Client: The target is a DUF5082 domain-containing protein from Bacillaceae, possibly a single domain of it: MLYILFAYLYERLREKQEHLVRLKTCKTKLEGSQDEFMSYERMSREPALTVETWHGKWATEFEDIRNNGILMQYKQLAYQQLNNSITAVEAAIVDTKLEIENIKNQIEAAEDRERRKREKARQQ

The starting design is a 70-residue minibinder: SSSFLFVVAFFLARALSSGSDDDDASSFLDDAYFLFDFFASSADDDDDDEVREVREALDAMERPVRRRRQ

Computed backbone of the complex, before any changes:
């Protein structure tokens, strides 16, 4: 028999654990792209990868979208800004891990309360 | 000023680049939606023009990326 509080806490825990898995996958994809940049630059030697070179690889499929701030920001995305993106996702991973630990502590506290209630009832 | 918008933009661009013939385009678009919703949900202010532009871009890309069911 699960109380409403336990159902809520376990659902939050499941949700945050799923977020953690998703964030780690996103980080791996970003790191793979970073490795691709480094490998491509070494093979080319002469031209370094630039936002124009990288953008040109994608531009033909993006033409349907109206001009907006995302297109402008993507054109400015460079190898150095890929590091910043990885750092942002890493910070989100750390925060999600802290939320998971906080939820686990709340579950443990609720379980301790129930155990103390049972001990008190037994002594009656 | 929000670095998370660059992350979302990256995944949108990967979704377009991967539209060649596999499910990677849909996966990158799903990642873009997840990251946008994850980071944007921590902000209580919906009048940010950059956030609105990102949302519109995601909605505009949903149809072309997902229209290829086969």
């Amino acid at each position: 028999m699960l109380y409403i509080l336990f159902a809520y806490l376990y659902e939050r825990l499941r949700e945050k654990q799923e977020h953690l898995v998703r964030l780690k996958t996103c980080k791996t994809k970003l790191e793979g792209s970073q490795d691709e940049f480094m490998s491509y630059e070494r093979m080319s030697r002469e031209p370094a990868l630039t936002v124009e070179t990288w953008h040109g690889k994608w531009a033909t499929e993006f033409e349907d979208i109206r001009n907006n701030g995302i297109l402008m920001q993507y054109k400015q995305l460079a190898y150095q800004q890929l590091n910043n993106s990885i750092t942002a996702v890493e910070a989100a991973i750390v925060d999600t891990k802290l939320e998971i630990e906080n939820i686990k502590n709340q579950i443990e506290a609720a379980e301790d309360r129930e155990r103390r209630k049972r001990e008190k009832a037994r002594q009656q | 000023s929000s670095s998370f918008l660059f992350v979302v933009a990256f995944f949108l661009a990967r979704a377009l680049s991967s539209g060649s013939d596999d499910d990677d385009a849909s996966s990158f678009l799903d990642d873009a939606y997840f990251l946008f919703d994850f980071f944007a949900s921590s902000a209580d202010d919906d009048d940010d023009d950059e956030v609105r532009e990102v949302r519109e871009a995601l909605d505009a890309m949903e149809r072309p990326v997902r229209r290829r069911r086969q």

What does the site look like?

Consultant: It is helical, with a nonpolar patch at target L23, C26, L30, V89 and A92, bordered by the positive R22 and K29. The binder's first helix contributes V7, F10 and F11. Its second adds F34, L35 and F38, while its D31 forms salt bridges with both positive residues. All structures and binding effects here are computed, not measured.

Client: The first variant changes the binder from F to L at position 11, F to Q at 38, E to K at 50 and V to N at 54. What happens?

Consultant: F11 rests against target C26, K29 and L30, and F38 against target H19, L23 and A92. E50 grazes target Q73, and V54 has no regular partner. Predicted affinity is much lower, and no reliable binding arrangement emerges. Losing two interface rings is the likeliest cause.

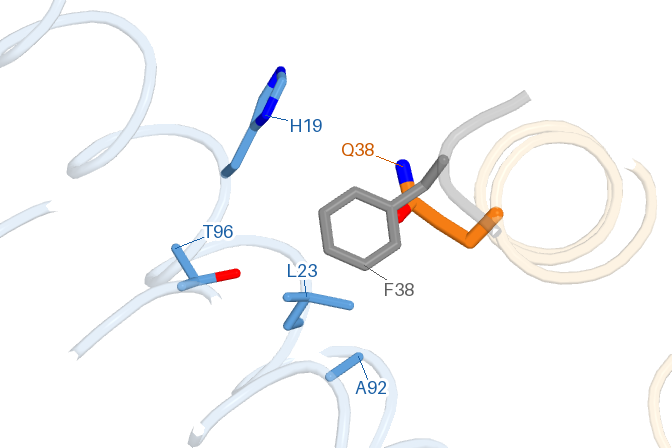
F to Q at position 38, with the old side chain gray, the new one orange, and target H19, L23, A92 and T96 blue. In every panel, a dashed line is a polar contact in that particular model; the text counts only contacts that most of the models share.

Client: What about F to Q at position 28 with F to N at 38?

Consultant: F28 lies on target K29, and F38 covers target H19, L23 and A92. The pair lowers predicted affinity and leaves the binder's placement uncertain. A small amide probably covers that largely nonpolar surface poorly.

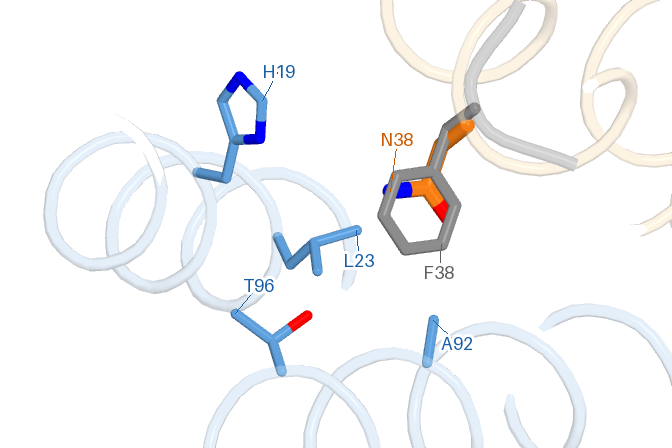
F to N at position 38, beside target H19, L23, A92 and T96.

Client: And F to L at position 36 with V to L at 54?

Consultant: Neither original residue consistently touches the target. Predicted affinity is higher, making this the current lead. The leucines make no steady contact either, but binder F10 gains target L82 while binder A57 leaves target I70. Any benefit seems indirect.

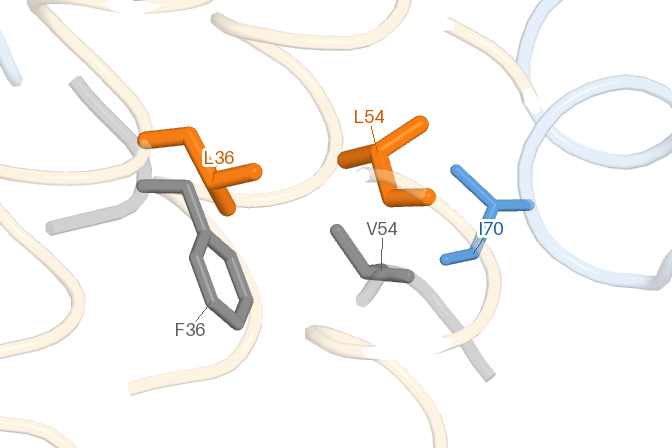
V to L at position 54 and F to L at 36, with target I70.

Client: Next is A to G at position 13, R to K at 14, L to H at 54 and R to L at 67.

Consultant: In the current lead, R14 hydrogen-bonds to target S33 and pairs with target E36. A13 skims target Y74, while L54 and R67 lack steady partners. Predicted affinity comes out far lower. The binder shifts, K14 only brushes those two partners, and H54 meets target Y8. Weakened polar contacts and a helix-loosening glycine may both contribute.

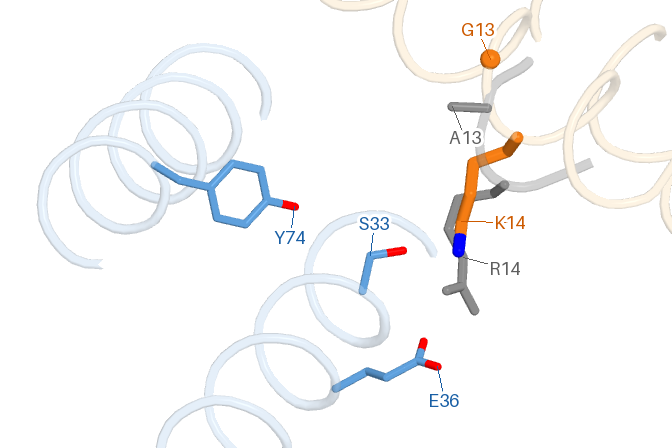
R to K at position 14 and A to G at 13, with target S33, E36 and Y74.

Client: How about R to F at position 14 and F to D at 39?

Consultant: R14 holds target S33 and E36, and F39 sits on target A92. This variant has much lower predicted affinity and no dependable pose. Phenylalanine cannot supply arginine's polar bonds, and aspartate probably suits the nonpolar alanine badly.

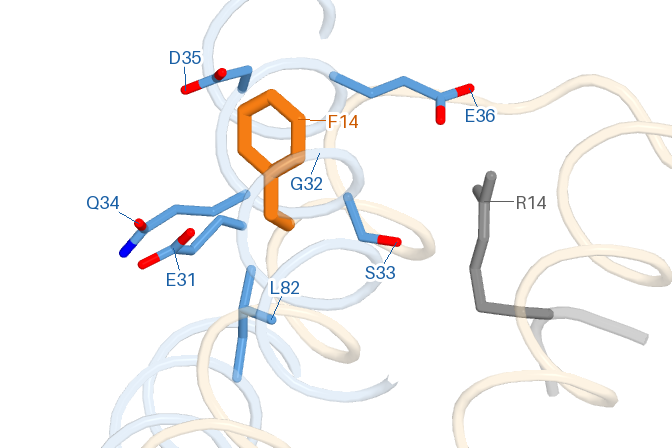
R to F at position 14, overlaid on the earlier pose, near target S33 and E36.

Client: V to I at position 7, with F to L at 11?

Consultant: V7 contacts target S85, and F11 spans target C26, K29 and L30. Predicted affinity is far lower, with the complex unresolved. Crowding at 7, loss of the ring at 11, or both could explain it.

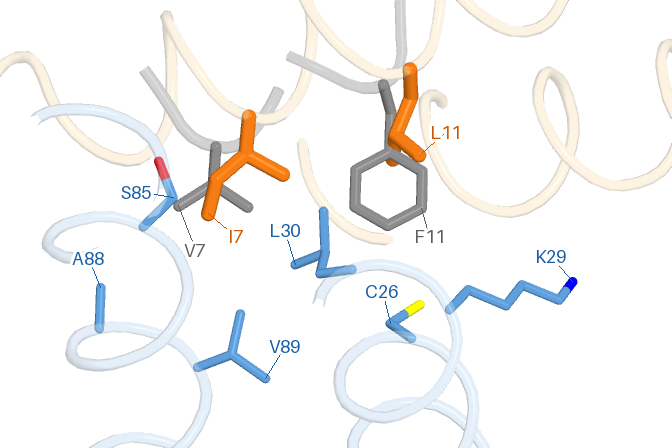
V to I at position 7 and F to L at 11, with target C26, K29, L30 and S85.

Client: What of V to A at position 7 and D to E at 45?

Consultant: V7 leans on target S85, while D45 has no lasting contact. Higher predicted affinity makes this the current lead. A7 lightly touches target L30, S85 and V89, and E45 stays free. The binder resettles, bringing S3 onto target N84 and S85 and F4 onto target A88, while its F28 and F39 lose their packing. The smaller residue may let the first helix approach more closely.

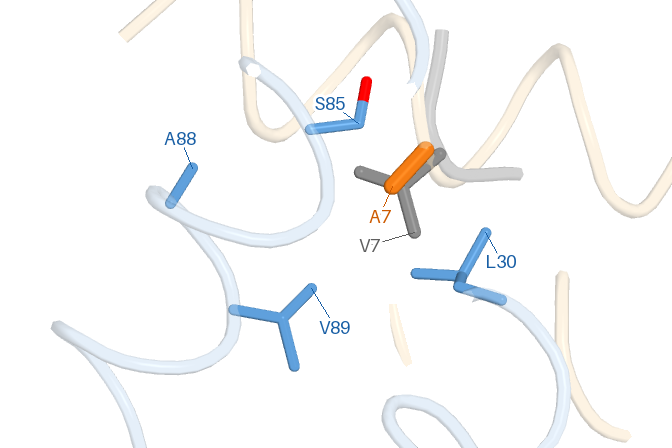
V to A at position 7, facing target L30, S85, A88 and V89.

Client: Then F to W at position 10, F to L at 11, L to K at 35 and L to H at 54?

Consultant: F10 meets target L30, S33 and L82, F11 and L35 share target C26, and L54 has no regular partner. The result is much lower predicted affinity, without a convincing pose. Resizing two rings and adding a charge probably disrupts the nonpolar center.

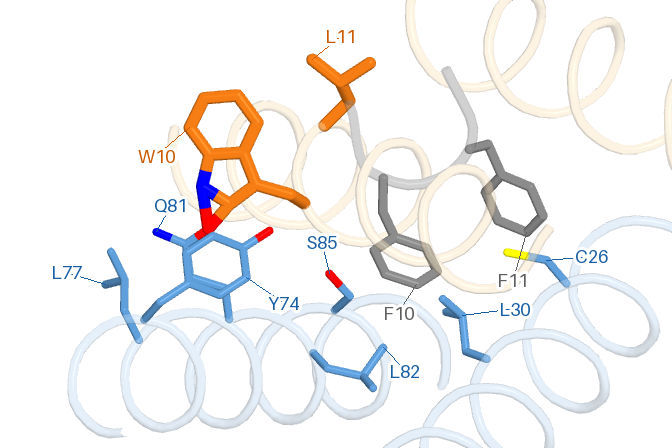
F to W at position 10 and F to L at 11, with target C26, L30, Q81 and L82.

Client: S to D at position 3 and F to L at 6?

Consultant: S3 touches target N84 and has a backbone hydrogen bond with target S85. F6 grazes target Q81 and S85. Predicted affinity is essentially unchanged, so the current lead stays. In a shifted pose, D3 keeps target N84 and L6 settles on target Q81, suggesting that both positions are tolerant.

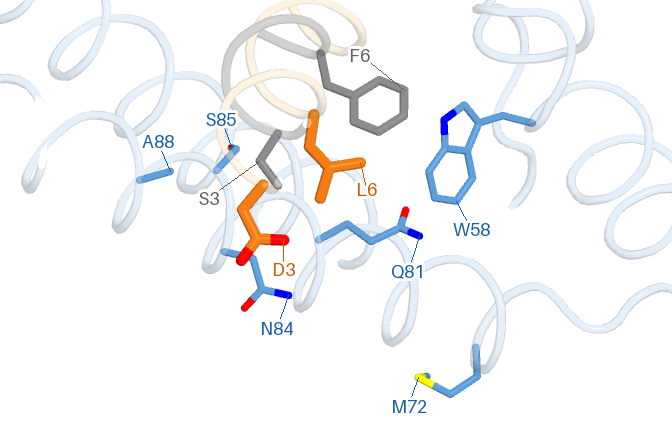
F to L at position 6 and S to D at 3, with target Q81, N84 and S85.

Client: And S to L at position 3 with R to A at 14?

Consultant: S3 engages target N84 and S85, and R14 bonds to target S33. Here predicted affinity is much lower. The binder moves and its F39 regains target A92. L3 still touches target N84, but both hydrogen bonds disappear, which plausibly explains the loss.

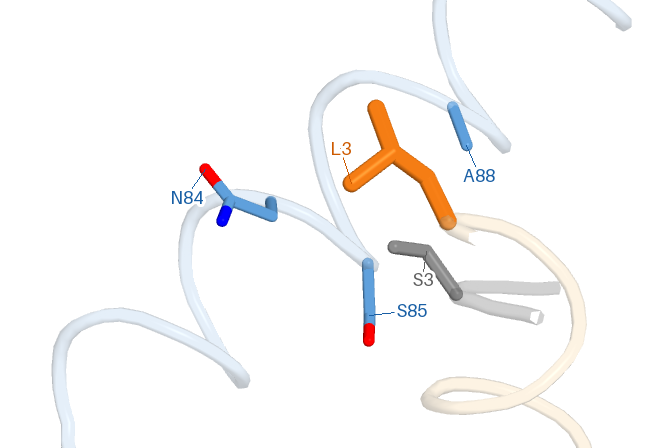
S to L at position 3, beside target N84, S85 and A88.

Client: What follows from A to H at position 7, F to Y at 28, F to D at 34 and A to T at 57?

Consultant: F34 covers target H19, R22 and L23. A7 skims target L30, S85 and V89, F28 brushes target K29, and A57 is free. Predicted affinity is far lower, and placement is uncertain. I suspect the missing ring at 34 and the bulk at 7.

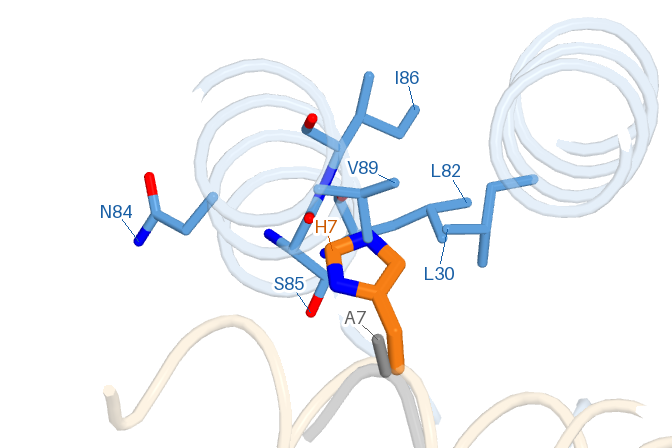
A to H at position 7, overlaid on the earlier pose, among target L30, S85 and V89.

Client: A to Q at position 7 and L to M at 16?

Consultant: A7 has those same light contacts, and L16 has no steady ones. Predicted affinity is lower. Q7 presses on target S85 and M16 reaches target T53. The shifted binder gains other contacts, but its F4 leaves target A88 and V89. Glutamine may prop that end of the helix away.

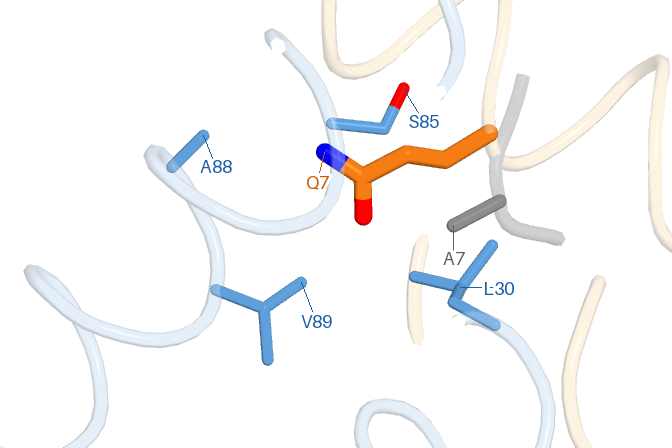
A to Q at position 7, with target L30, S85, A88 and V89.

Client: Now S to A at position 1, F to V at 11, R to L at 14 and D to W at 30.

Consultant: F11 covers target C26, K29 and L30, and R14 bonds to target S33. S1 and D30 graze target A88 and R22, respectively. These changes leave predicted affinity much lower. L14 meets target S33 and W30 target R22, but V11 scarcely reaches target L30, and binder S3 and F4 lose packing as the pose moves. Valine seems too short to replace the ring.

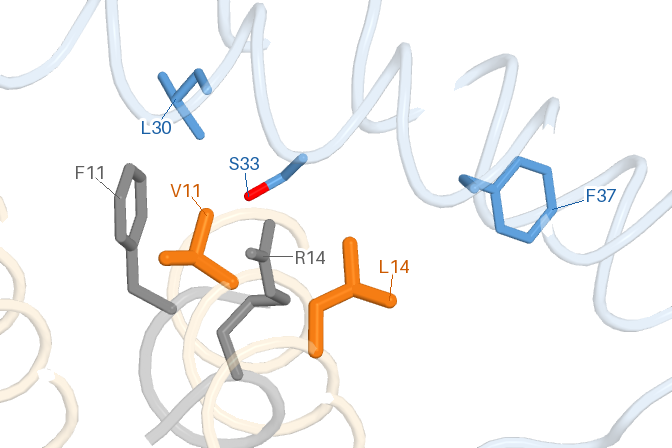
F to V at position 11 and R to L at 14, with the old binder overlaid on the new pose, near target L30, S33 and F37.

Client: What about F to Q at position 6, F to D at 28, V to I at 51 and M to V at 61?

Consultant: F6 brushes target Q81 and S85, and F28 target K29. V51 and M61 have no regular partners. Predicted affinity is higher, and this becomes the current lead. D28 forms a salt bridge with target K29 and V61 meets target F62, while Q6 stays marginal and I51 free. The pose adjusts, so F4 gains target A92, F10 leaves target S33, and R14 nears the like-charged target K29. The salt bridge plausibly helps, though no change is isolated.

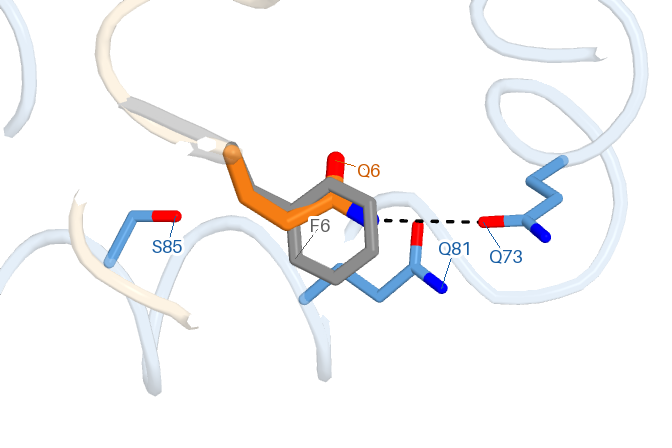
F to Q at position 6, with the old binder overlaid on the new pose, near target Q73, Q81 and S85.

Client: S to P at position 3 and D to S at 44?

Consultant: S3 contacts target N84 and S85, while loop residue D44 has no steady partner. Predicted affinity holds about level, so neither change is kept. P3 preserves both contacts, although binder F4 loses target A92. Serine's hydroxyl appears dispensable.

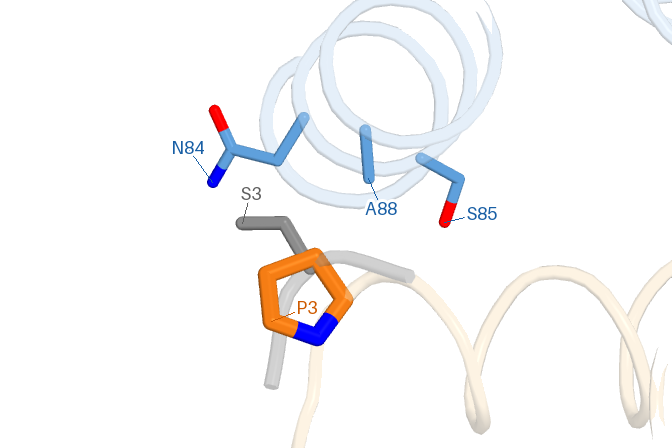
S to P at position 3, beside target N84, S85 and A88.

Client: R to Q at position 14 and L to Q at 35?

Consultant: R14 lies along target K29 and bonds to target S33, and L35 covers target C26. Much lower predicted affinity follows, with no trustworthy pose. Glutamine may be too short at 14 and too polar at 35.

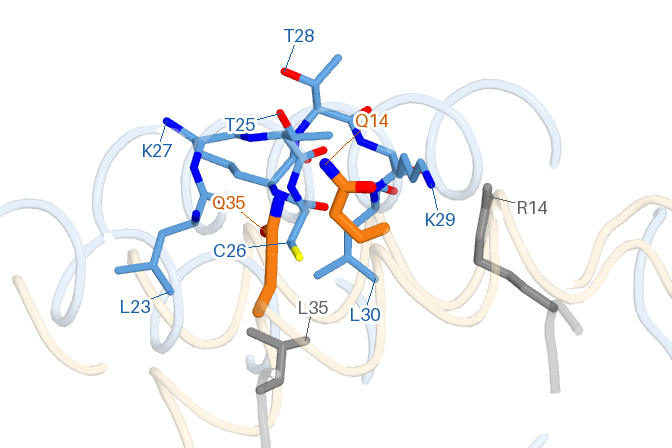
R to Q at position 14 and L to Q at 35, overlaid on the earlier pose, near target C26, K29 and L30.

Client: And F to Y at position 4, L to F at 16, D to H at 28 and F to K at 34?

Consultant: F4 rests on target A88, V89 and A92, and L16 on target F62. D28 pairs with target K29, and F34 covers target H19, R22 and L23. Predicted affinity is far lower, and no clear arrangement forms. Losing the salt bridge and replacing a ring with a positive charge beside target R22 are plausible causes.

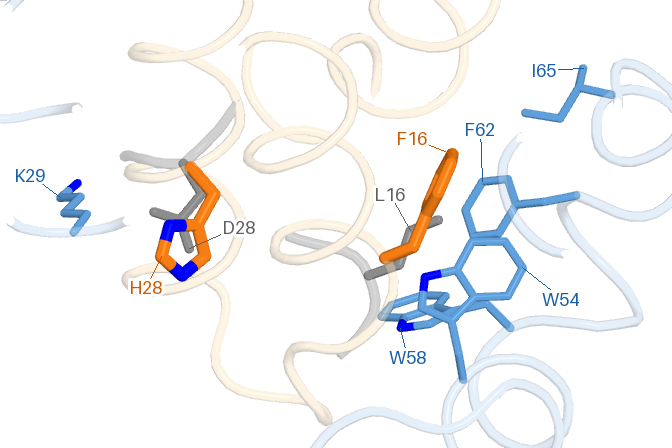
L to F at position 16 and D to H at 28, overlaid on the earlier pose, with target K29, W58 and F62.

Client: Which design comes out best?

Consultant: The current lead, with much higher predicted affinity than the start and a confidently modelled interface. It carries Q6, A7, D28, L36, E45, I51, L54 and V61: SSSFLQAVAFFLARALSSGSDDDDASSDLDDAYFLLDFFASSADEDDDDEIRELREALDAVERPVRRRRQ

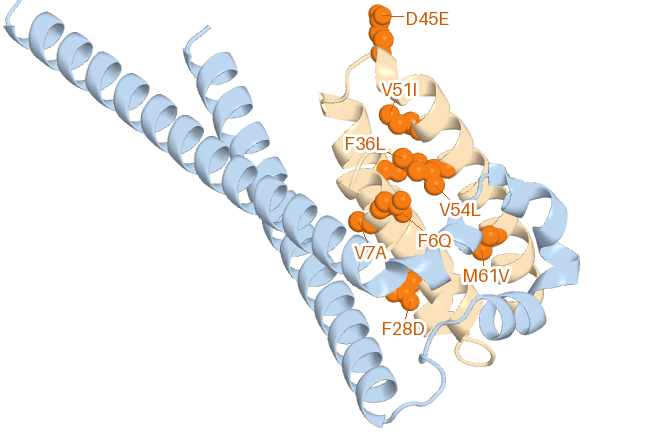
The final complex, with the target pale blue, the binder pale orange and side chains that differ from the start as orange spheres.

Client: So what does this target want from a binder?

Consultant: The predictions favor a nonpolar face built from two binder helices. F4 covers target A88, V89 and A92, and F10 target L82. F11 and L35 surround target C26, and F34 and F38 lie over target H19 and L23. Position 7 does best small, facing target S85. At the rim, acidic D28 and D31 complement target K29, with D31 also reaching target R22, while R14 bonds to target S33. Binder positions 3 and 6 allow some variety.

Because changes always come in groups, these preferences are inferences. They argue against shrinking the ring at binder position 11, putting polar or charged residues at 34, 35 or 38, enlarging position 7, or replacing the arginine at 14.